# Two Helices on a Sheet: Reading a Binder's Contacts with an SRPBCC Protein

The surface to picture is an exposed patch of β-strands. Greasy side chains run across it, with acids and arginines set among them. It belongs to the target, a bacterial SRPBCC family protein, whose family is known for a fold enclosing a ligand pocket. The binder is a 63-residue miniprotein that lays two helices over this patch.

Structures and outcomes alike are computer estimates drawn from modelled interfaces; nothing here has been measured.

The target sequence: MTDVLIVDEVGCAADRVPELLSAVLKAQPGGEASGYYRLEVPFEELGLPDVGEFSRRVDVRLGTPQSRPVFGSLNELRIPLSWEVPGHAAFPVFEGFLEVTPLAQQRSQLTVAGAYRPPGGPVGAAFDAAIGHRIAEATIRHFLSGLRHAIEARAVS

The starting binder: SEEEFKRGIYEYFKKKLPKLEKRLEKLEKKIAGDGDPSDEDYEELRKIKREIRKTKKVLRRFQ

In silico complex, binder last:
């Protein structure tokens, strides 16, 4: 329903991102087997009250990368990206893509673009759009920051 | 060279943007003239607008 588009950069050639992303997922507990990237978002970044937890676990599902030609042998990558957080009325459901666009030989733009919506069922009746927007953006920014650092650490070695 | 690489990327997106904007205009006219626009039409509108925003952000990297 409501669109989100957030960009970052990564110091890596776009065509290396699939292998480096795979390595990032393999380094996580159960990540390769599940197809999920475990994210821990500090409640401070979400603007939520601390009720005995310091962070919210979000399991981000990453799908099969799709290539789109740009020119010559260069491609953009589009990777399906989604999450749900069961049992939390304030936490939006997100569906979209992680896109990788070449900018330079060793730099790429990372874009998370998609839409968030209230969780389904009776729980969604308590959903607040302004809080949901903030939560979705903070979650995406935390994801991009963590992913960028993880990829760059592996690109150097 | 790095400059040729960057120029290729820039030129690709620079040419893509007006094509996307033309598609947006065409779809907006279709929706405005249709008494019963479909859910697919509105979804396509959202997708085109999103792609335009992404393309502008790519071009901004080149100033």

On the target, Phe71, Leu74, Pro102 and Leu103 offer greasy contact, while Asp3, Glu9, Glu76 and Glu99 supply negative charge. The binder's helix 1 brings Phe5 and Ile9 to the greasy part. Its helix 2 brings Arg50, Lys54 and Arg61 to the acids. Each variant below is compared with the incumbent, the best design so far, which is at first the starting binder.

## K47Q and K57H

Q: Two lysines on helix 2 change together. Estimate whether K47Q with K57H improves, impairs, or maintains binding.

A: It likely improves binding, by prediction, and both replacements carry forward into a new incumbent. Lys47 has no steady contact with the target, whereas Gln47 hydrogen-bonds to the target's Arg78. Lys57 lies against Leu5 and Val7; His57 keeps only Val7. A plausible reason is that a neutral, polar glutamine suits an arginine neighbor better than a lysine does, but the pair was tested together, so neither replacement earns the credit alone.

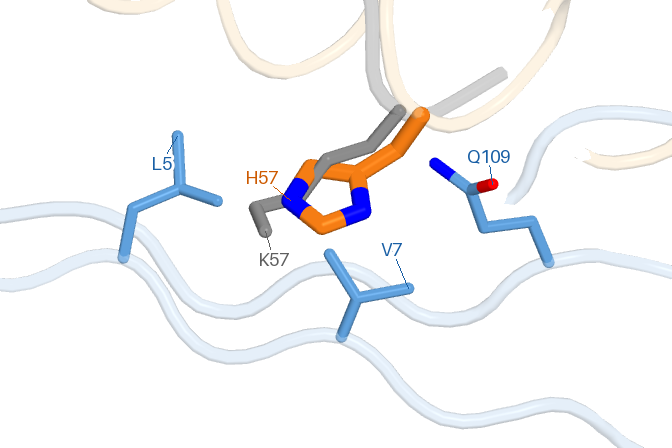
Close-up of K57H, with the old side chain gray, the new one orange and the target's Leu5, Val7 and Gln109 blue. The close-ups each come from a single predicted structure, whose polar contacts are dashed; the discussion ignores those that don't recur across predictions.

## F5M and R53E

Q: Which better describes the F5M and R53E variant, with one replacement on each helix: a stronger binder than the incumbent, or a weaker one?

A: Neither; it is predicted to bind about equally, so the incumbent stays. Phe5 packs against the target's Leu74, Pro102, Leu103, Ala104 and Gln105. Met5 keeps Leu74, Ala104 and Gln105, and the binder's Ile9 picks up Leu74 and Leu103. On helix 2, residue 53 rests on Leu5 as arginine or as glutamate. Perhaps methionine, also greasy, preserves enough of the contact.

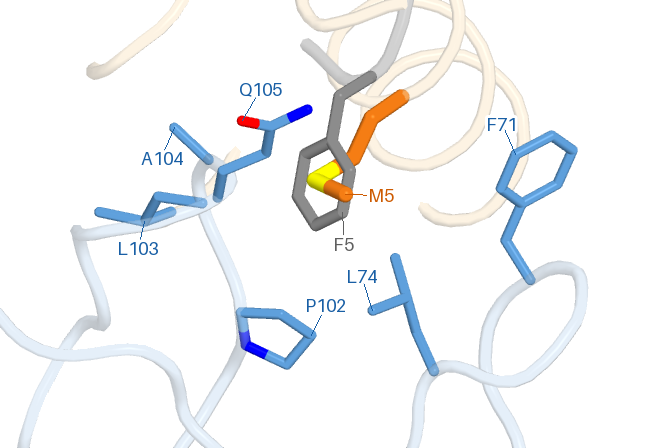
Close-up of F5M, with the target's Phe71, Leu74, Pro102, Leu103, Ala104 and Gln105.

## F5I and R61Q

Q: Position 5 changes again, now alongside helix 2's Arg61. Would F5I with R61Q be a gain or a loss for binding to the target?

A: Neither one, according to the prediction, and the incumbent is unchanged. Ile5 touches only Ala104 and Gln105, but Ile9 gains contact with Val70, Leu74 and Leu103. Arg61 forms a salt bridge with the target's Glu9, packs on Leu103 and sits near the like-charged Arg107; Gln61 keeps just Leu103. The neighboring Ile9 may make up for some of what the smaller Ile5 gives away.

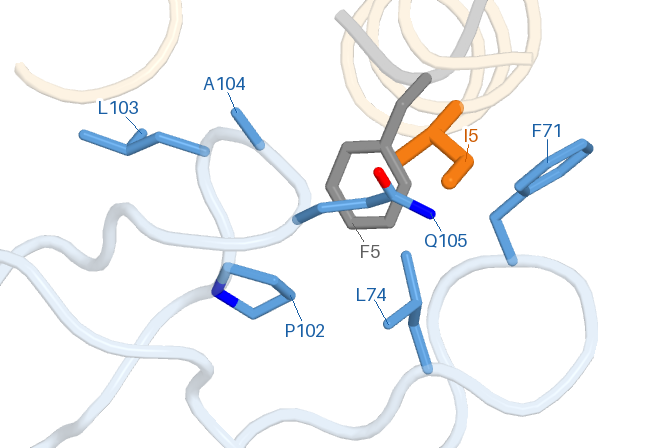
Close-up of F5I, with the target's Phe71, Leu74, Pro102, Leu103, Ala104 and Gln105.

## K6Q and R50F

Q: Lys6 is on helix 1 and Arg50 on helix 2. Does K6Q with R50F weaken the interaction between the binder and the target?

A: No, the interaction is predicted to tighten, and both replacements join the incumbent. Arg50 has a salt bridge with the target's Asp3 and leans on Ala113 and Gly114. Phe50 gives up the salt bridge but spreads over Asp3, Leu5, Phe97, Ala113 and Gly114, while the binder's Arg46 now pairs with Asp3. Residue 6 lies on Ala104 before and after. The likely reason is that a large aromatic ring suits this mostly greasy spot, though K6Q came along and cannot be ruled out as a contributor.

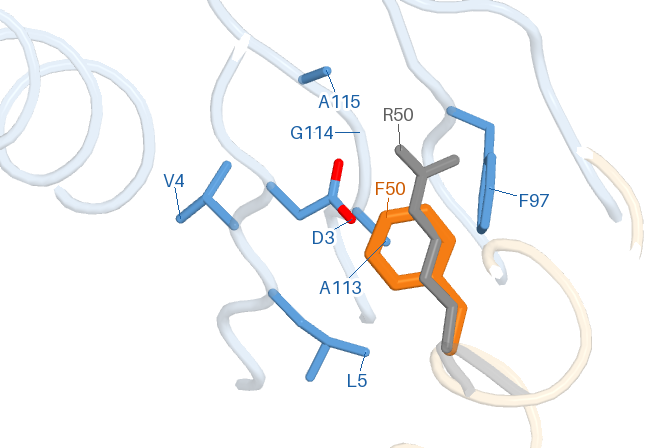
Close-up of R50F, with the target's Asp3, Val4, Leu5, Phe97, Ala113, Gly114 and Ala115.

## E4A and K22A

Q: Both replacements are on helix 1, and both trim a charged side chain to alanine. Label the E4A and K22A variant as gain, loss, or neutral with respect to binding.

A: Neutral, as modelled; the incumbent holds. Neither Glu4 nor Lys22 has a steady contact with the target, and neither alanine finds one. With nothing at the interface to lose, little change is the natural expectation.

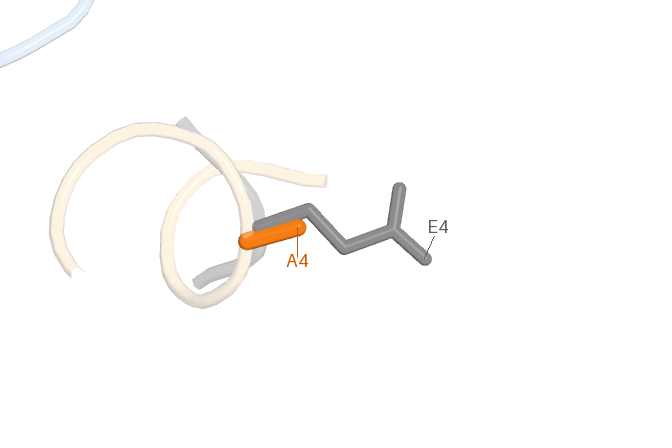
Close-up of E4A, where no target residue is close enough to be drawn.

## Y12H and R53E

Q: Estimate whether Y12H on helix 1, with R53E on helix 2, improves, impairs, or maintains binding.

A: Binding is likely maintained, on the computed ranking, and the incumbent remains. Tyr12 packs on the target's Val70 and Phe71. His12 keeps Val70, adding a hydrogen bond to its backbone, but loses Phe71. Glu53 stays on Leu5, just as Arg53 does. The new hydrogen bond may offset the lost aromatic neighbor.

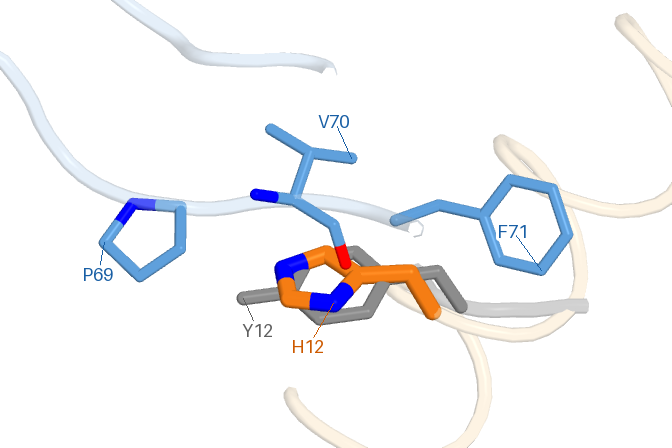
Close-up of Y12H, with the target's Pro69, Val70 and Phe71.

## E4A and R46Q

Q: E4A returns, this time with R46Q on helix 2. Which better describes the variant: a stronger binder than the incumbent, or a weaker one?

A: Neither; the two are expected to bind equivalently, and the incumbent is kept. Residue 4 is again out of the target's reach. Arg46 packs on Asp3 and forms a salt bridge with it, whereas Gln46 only grazes Asp3 and Ala115. Losing a charge pair might be expected to cost something, yet no clear cost appears, and the contacts do not fully explain why.

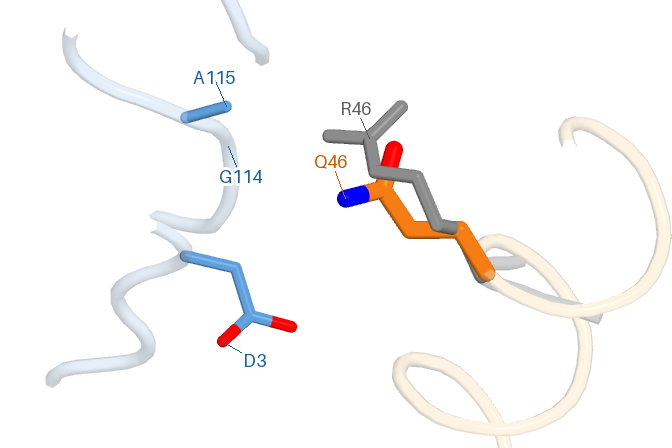
Close-up of R46Q, with the target's Asp3, Gly114 and Ala115.

## S1L and Q6Y

Q: Two larger, greasier side chains arrive near the binder's start. Would S1L with Q6Y be a gain or a loss for binding to the target?

A: A loss, by prediction, so the incumbent stands. Ser1 has only a slight touch on the target's Gln105, and Leu1 has no steady contact. Tyr6 keeps Ala104 and adds Leu103, but elsewhere Glu2 loses its side-chain hydrogen bond to Gln105, Phe5 leaves Gln105 and Ile9 leaves Phe71. One inference is that the bulkier side chains disturb their neighbors; which of the two matters more is unresolved.

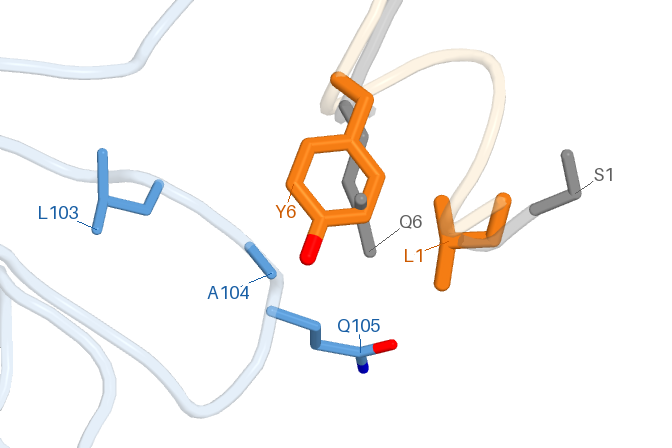
Close-up of Q6Y and S1L, with the target's Leu103, Ala104 and Gln105.

## Q47N and R53Q

Q: Both replacements are on helix 2. Does Q47N with R53Q weaken the interaction between the binder and the target?

A: No, the interaction is essentially unaffected in the prediction, and the incumbent continues. Gln47 hydrogen-bonds to the target's Arg78; the shorter Asn47 merely brushes it. Gln53 stays packed on Leu5. The hydrogen bond at position 47 therefore looks helpful at most, not essential.

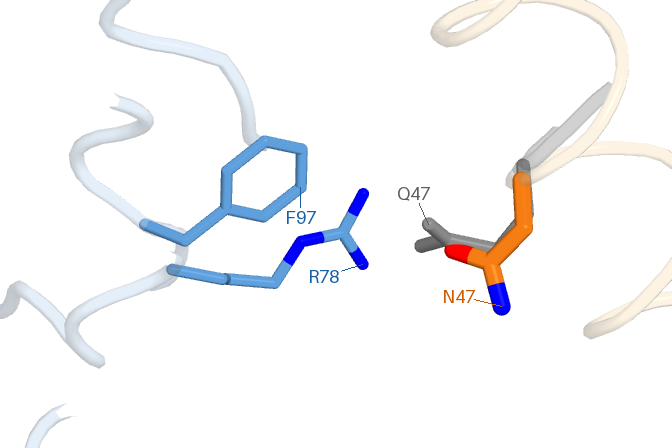
Close-up of Q47N, with the target's Arg78 and Phe97.

## Y12W and H57Y

Q: Here the aromatic side chains grow, one on each helix. Label the Y12W and H57Y variant as gain, loss, or neutral with respect to binding.

A: Neutral, as computed, with no change of incumbent. Trp12 keeps Val70 and Phe71 and adds a hydrogen bond to the backbone of Val70. Tyr57 holds Val7 and also reaches Leu5. More contact brings no predicted benefit here, and the contacts alone do not say why.

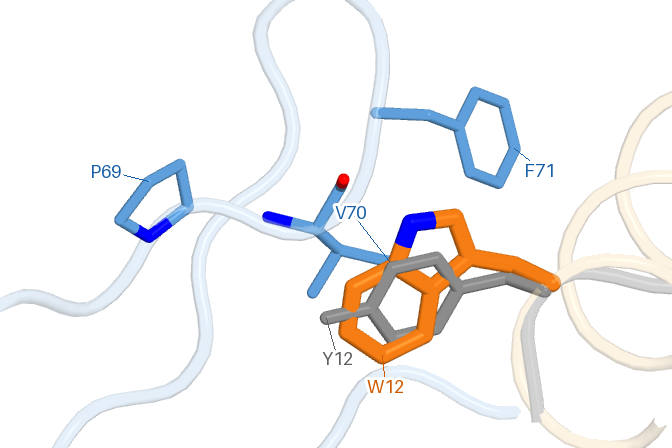
Close-up of Y12W, with the target's Pro69, Val70 and Phe71.

## I9V and R61F

Q: Estimate whether I9V on helix 1, with R61F on helix 2, improves, impairs, or maintains binding.

A: The prediction is that it likely maintains binding, and the incumbent stays put. Ile9 packs on the target's Phe71 and Pro102; Val9 makes only light contact with Leu74, Pro102 and Leu103. Phe61 gives up the salt bridge with Glu9 and lies on Leu103, Ala104 and Arg107. Greasy contact may be standing in for the lost charge pair.

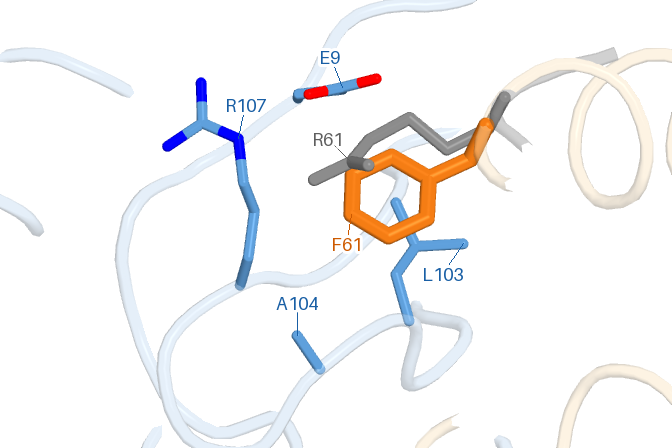
Close-up of R61F, with the target's Glu9, Leu103, Ala104 and Arg107.

## E2D and I9V

Q: Two helix 1 side chains each become one carbon shorter. Which better describes the E2D and I9V variant: a stronger binder than the incumbent, or a weaker one?

A: Neither; it is modelled as binding about equally, and the incumbent is retained. Asp2 keeps the hydrogen bond to Gln105's backbone but loses the one to its side chain, along with Ala104. Val9 keeps Phe71 and Pro102 and adds Leu103. Both replacements preserve the character of the side chain, which plausibly explains the tolerance.

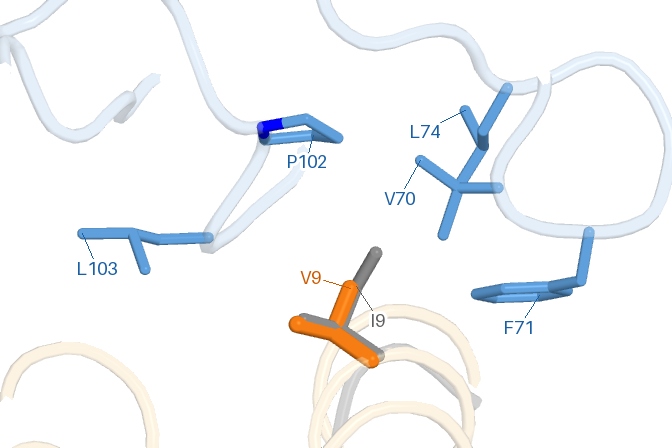
Close-up of I9V, with the target's Val70, Phe71, Leu74, Pro102 and Leu103.

## E2H and F13V

Q: Both replacements are on helix 1. Would E2H with F13V be a gain or a loss for binding to the target?

A: A loss, in the predicted ranking, and the incumbent survives. Glu2 has two hydrogen bonds to the target's Gln105, while His2 just skims that residue. Phe13 packs on Glu76 and Thr101; Val13 has no steady contact. Valine is probably too small to replace the phenylalanine, but with two contacts lost at once, the blame cannot be divided.

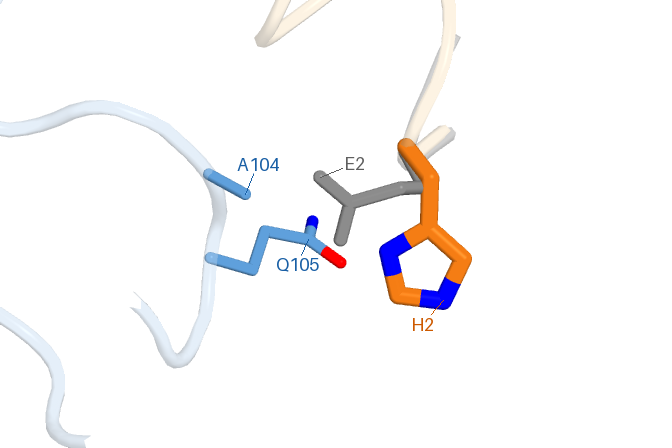
Close-up of E2H, with the target's Ala104 and Gln105.

## I9V and R61K

Q: I9V now comes with a like-for-like charge on helix 2. Does I9V with R61K weaken the interaction between the binder and the target?

A: No, the interaction is expected to be essentially unchanged, so the incumbent is not displaced. Val9 keeps the target's Pro102 but not Phe71. Lys61 still packs on Glu9 and Leu103 and keeps the salt bridge with Glu9. The preserved positive charge accounts for that bridge.

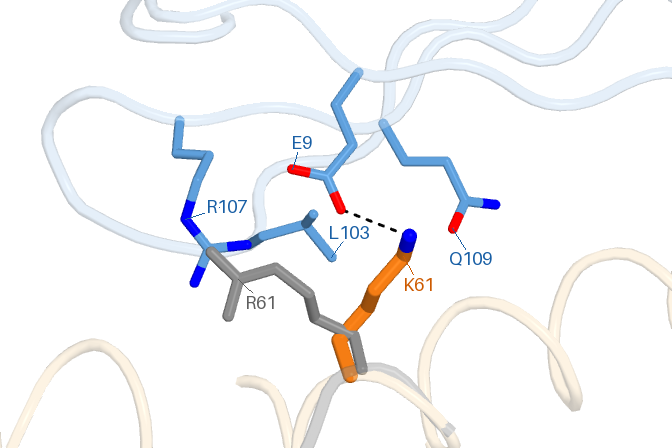
Close-up of R61K, with the target's Glu9, Leu103, Arg107 and Gln109.

## G8F and H57I

Q: Label the G8F and H57I variant, with one replacement on each helix, as gain, loss, or neutral with respect to binding.

A: Neutral, by prediction; the incumbent is carried on. Gly8 barely meets the target's Phe71, whereas Phe8 packs on it, just as Tyr12 loses its own contact there. Ile57 stays on Val7, as His57 does. The new ring may simply take over a contact that the binder already had.

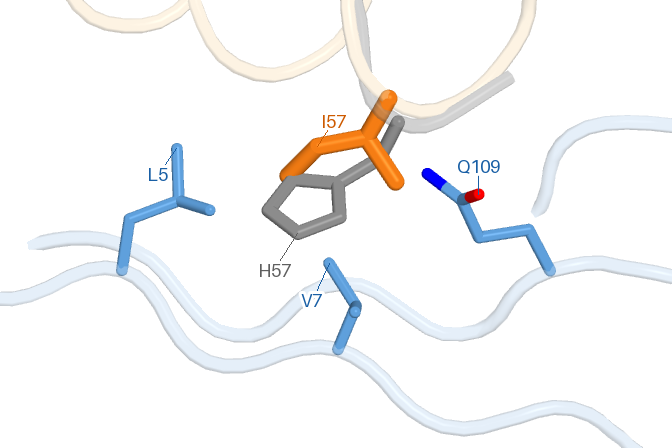
Close-up of H57I, with the target's Leu5, Val7 and Gln109.

## F5N and K54Q

Q: A greasy side chain on helix 1 turns polar, and a charged one on helix 2 turns neutral. Estimate whether F5N with K54Q improves, impairs, or maintains binding.

A: It likely impairs binding, and the predicted drop is large; the incumbent is untouched. Asn5 keeps Leu74 but loses Pro102, Ala104 and Gln105. Lys54 has salt bridges with the target's Glu76 and Glu99; Gln54 offers hydrogen bonds to Glu76 and Thr101 instead. A polar group among greasy neighbors and a missing positive charge beside two acids are both plausible causes, and this variant does not separate them.

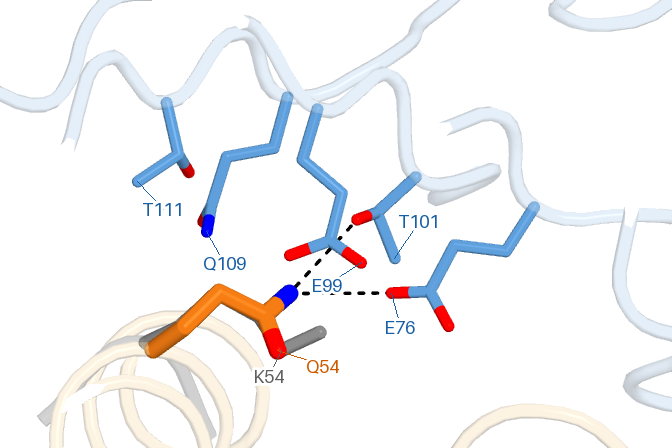
Close-up of K54Q, with the target's Glu76, Glu99, Thr101, Gln109 and Thr111.

## G8F and I9W

Q: Two adjacent helix 1 positions take on large aromatic rings. Which better describes the G8F and I9W variant: a stronger binder than the incumbent, or a weaker one?

A: A weaker one, by a wide predicted margin, so the incumbent holds. Phe8 gains Val70, Phe71 and Leu74, and Trp9 packs on Val70, Leu74 and Pro102. Meanwhile Glu2 loses its side-chain bond to Gln105, Phe5 leaves Leu74 and Tyr12 leaves Phe71. Crowding is a reasonable inference. G8F was tolerated beside H57I, which points suspicion toward I9W or the combination.

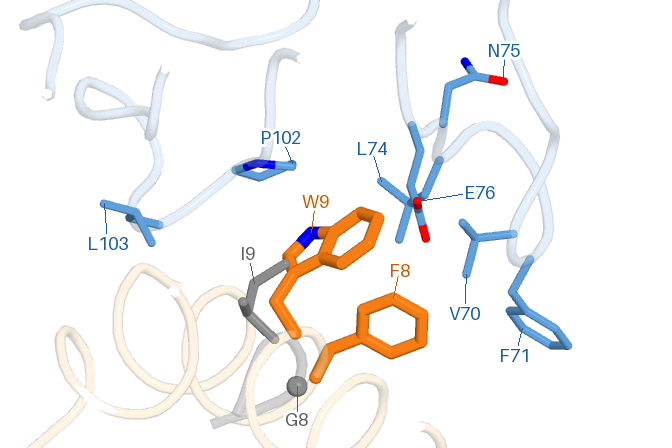
Close-up of I9W and G8F, with the target's Val70, Phe71, Leu74, Asn75, Glu76, Pro102 and Leu103.

## Y12A and K54E

Q: Would Y12A on helix 1, with K54E on helix 2, be a gain or a loss for binding to the target?

A: A loss, and a large one in the prediction; the incumbent remains. Ala12 hardly meets the target's Val70 and Phe71. Glu54 hydrogen-bonds to Thr101, but its negative charge now sits near Glu76 and Glu99, where Lys54 had salt bridges. Repulsion between like charges is a likely contributor, though the loss of the tyrosine may also count.

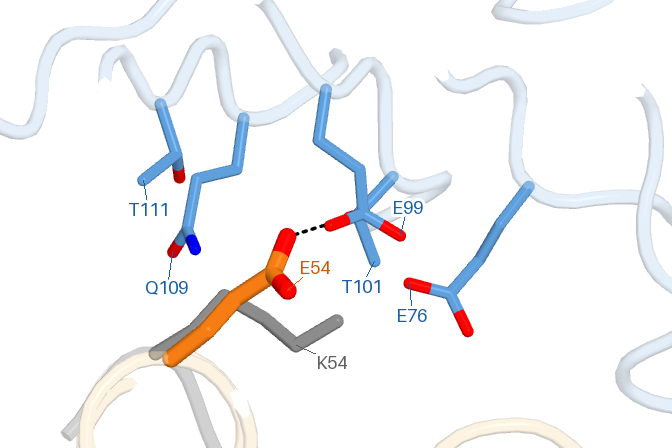
Close-up of K54E, with the target's Glu76, Glu99, Thr101, Gln109 and Thr111.

## The design that stands

The best design overall is the starting binder with four replacements: K47Q, K57H, K6Q and R50F. It is predicted to bind better than the start.

The final binder: SEEEFQRGIYEYFKKKLPKLEKRLEKLEKKIAGDGDPSDEDYEELRQIKFEIRKTKHVLRRFQ

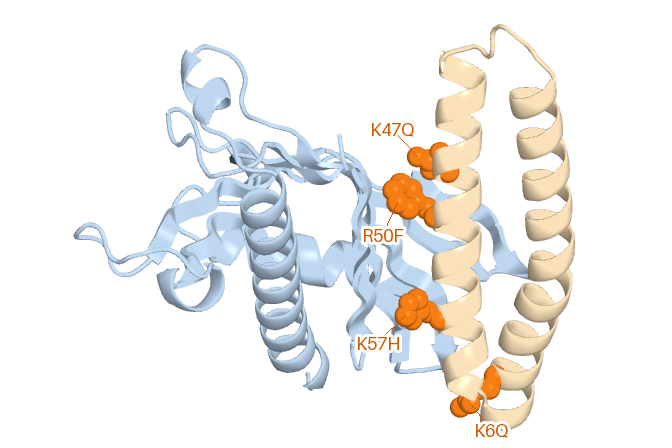
The whole final complex, target pale blue and binder pale orange, with the side chains that differ from the start as orange spheres.

## What this target wants from a binder

On helix 1, the predictions favor a greasy side chain at position 5, where phenylalanine, methionine and isoleucine rank alike and asparagine appears only in a much weaker pair. Position 9 accepts isoleucine or valine; tryptophan is best avoided, with the caveat that it was tried only beside G8F. Position 12 takes tyrosine, histidine or tryptophan, while alanine is doubtful. Glutamate or aspartate at position 2 and phenylalanine at 13 look worth keeping, although their losses were seen only together.

On helix 2, the predictions favor a large aromatic at position 50, against Leu5 and Phe97, and a positive charge at 54, facing Glu76 and Glu99. Both replacements of Lys54 came in much weaker variants, each with a second change that could share the blame. Positions 53, 57 and 61 are forgiving: several kinds of side chain hold on there without a clear predicted change.

The broader lesson is to match greasy with greasy and positive with negative, and to be wary of bulk. Added contacts did not reliably bring a better prediction, especially when neighboring side chains lost theirs.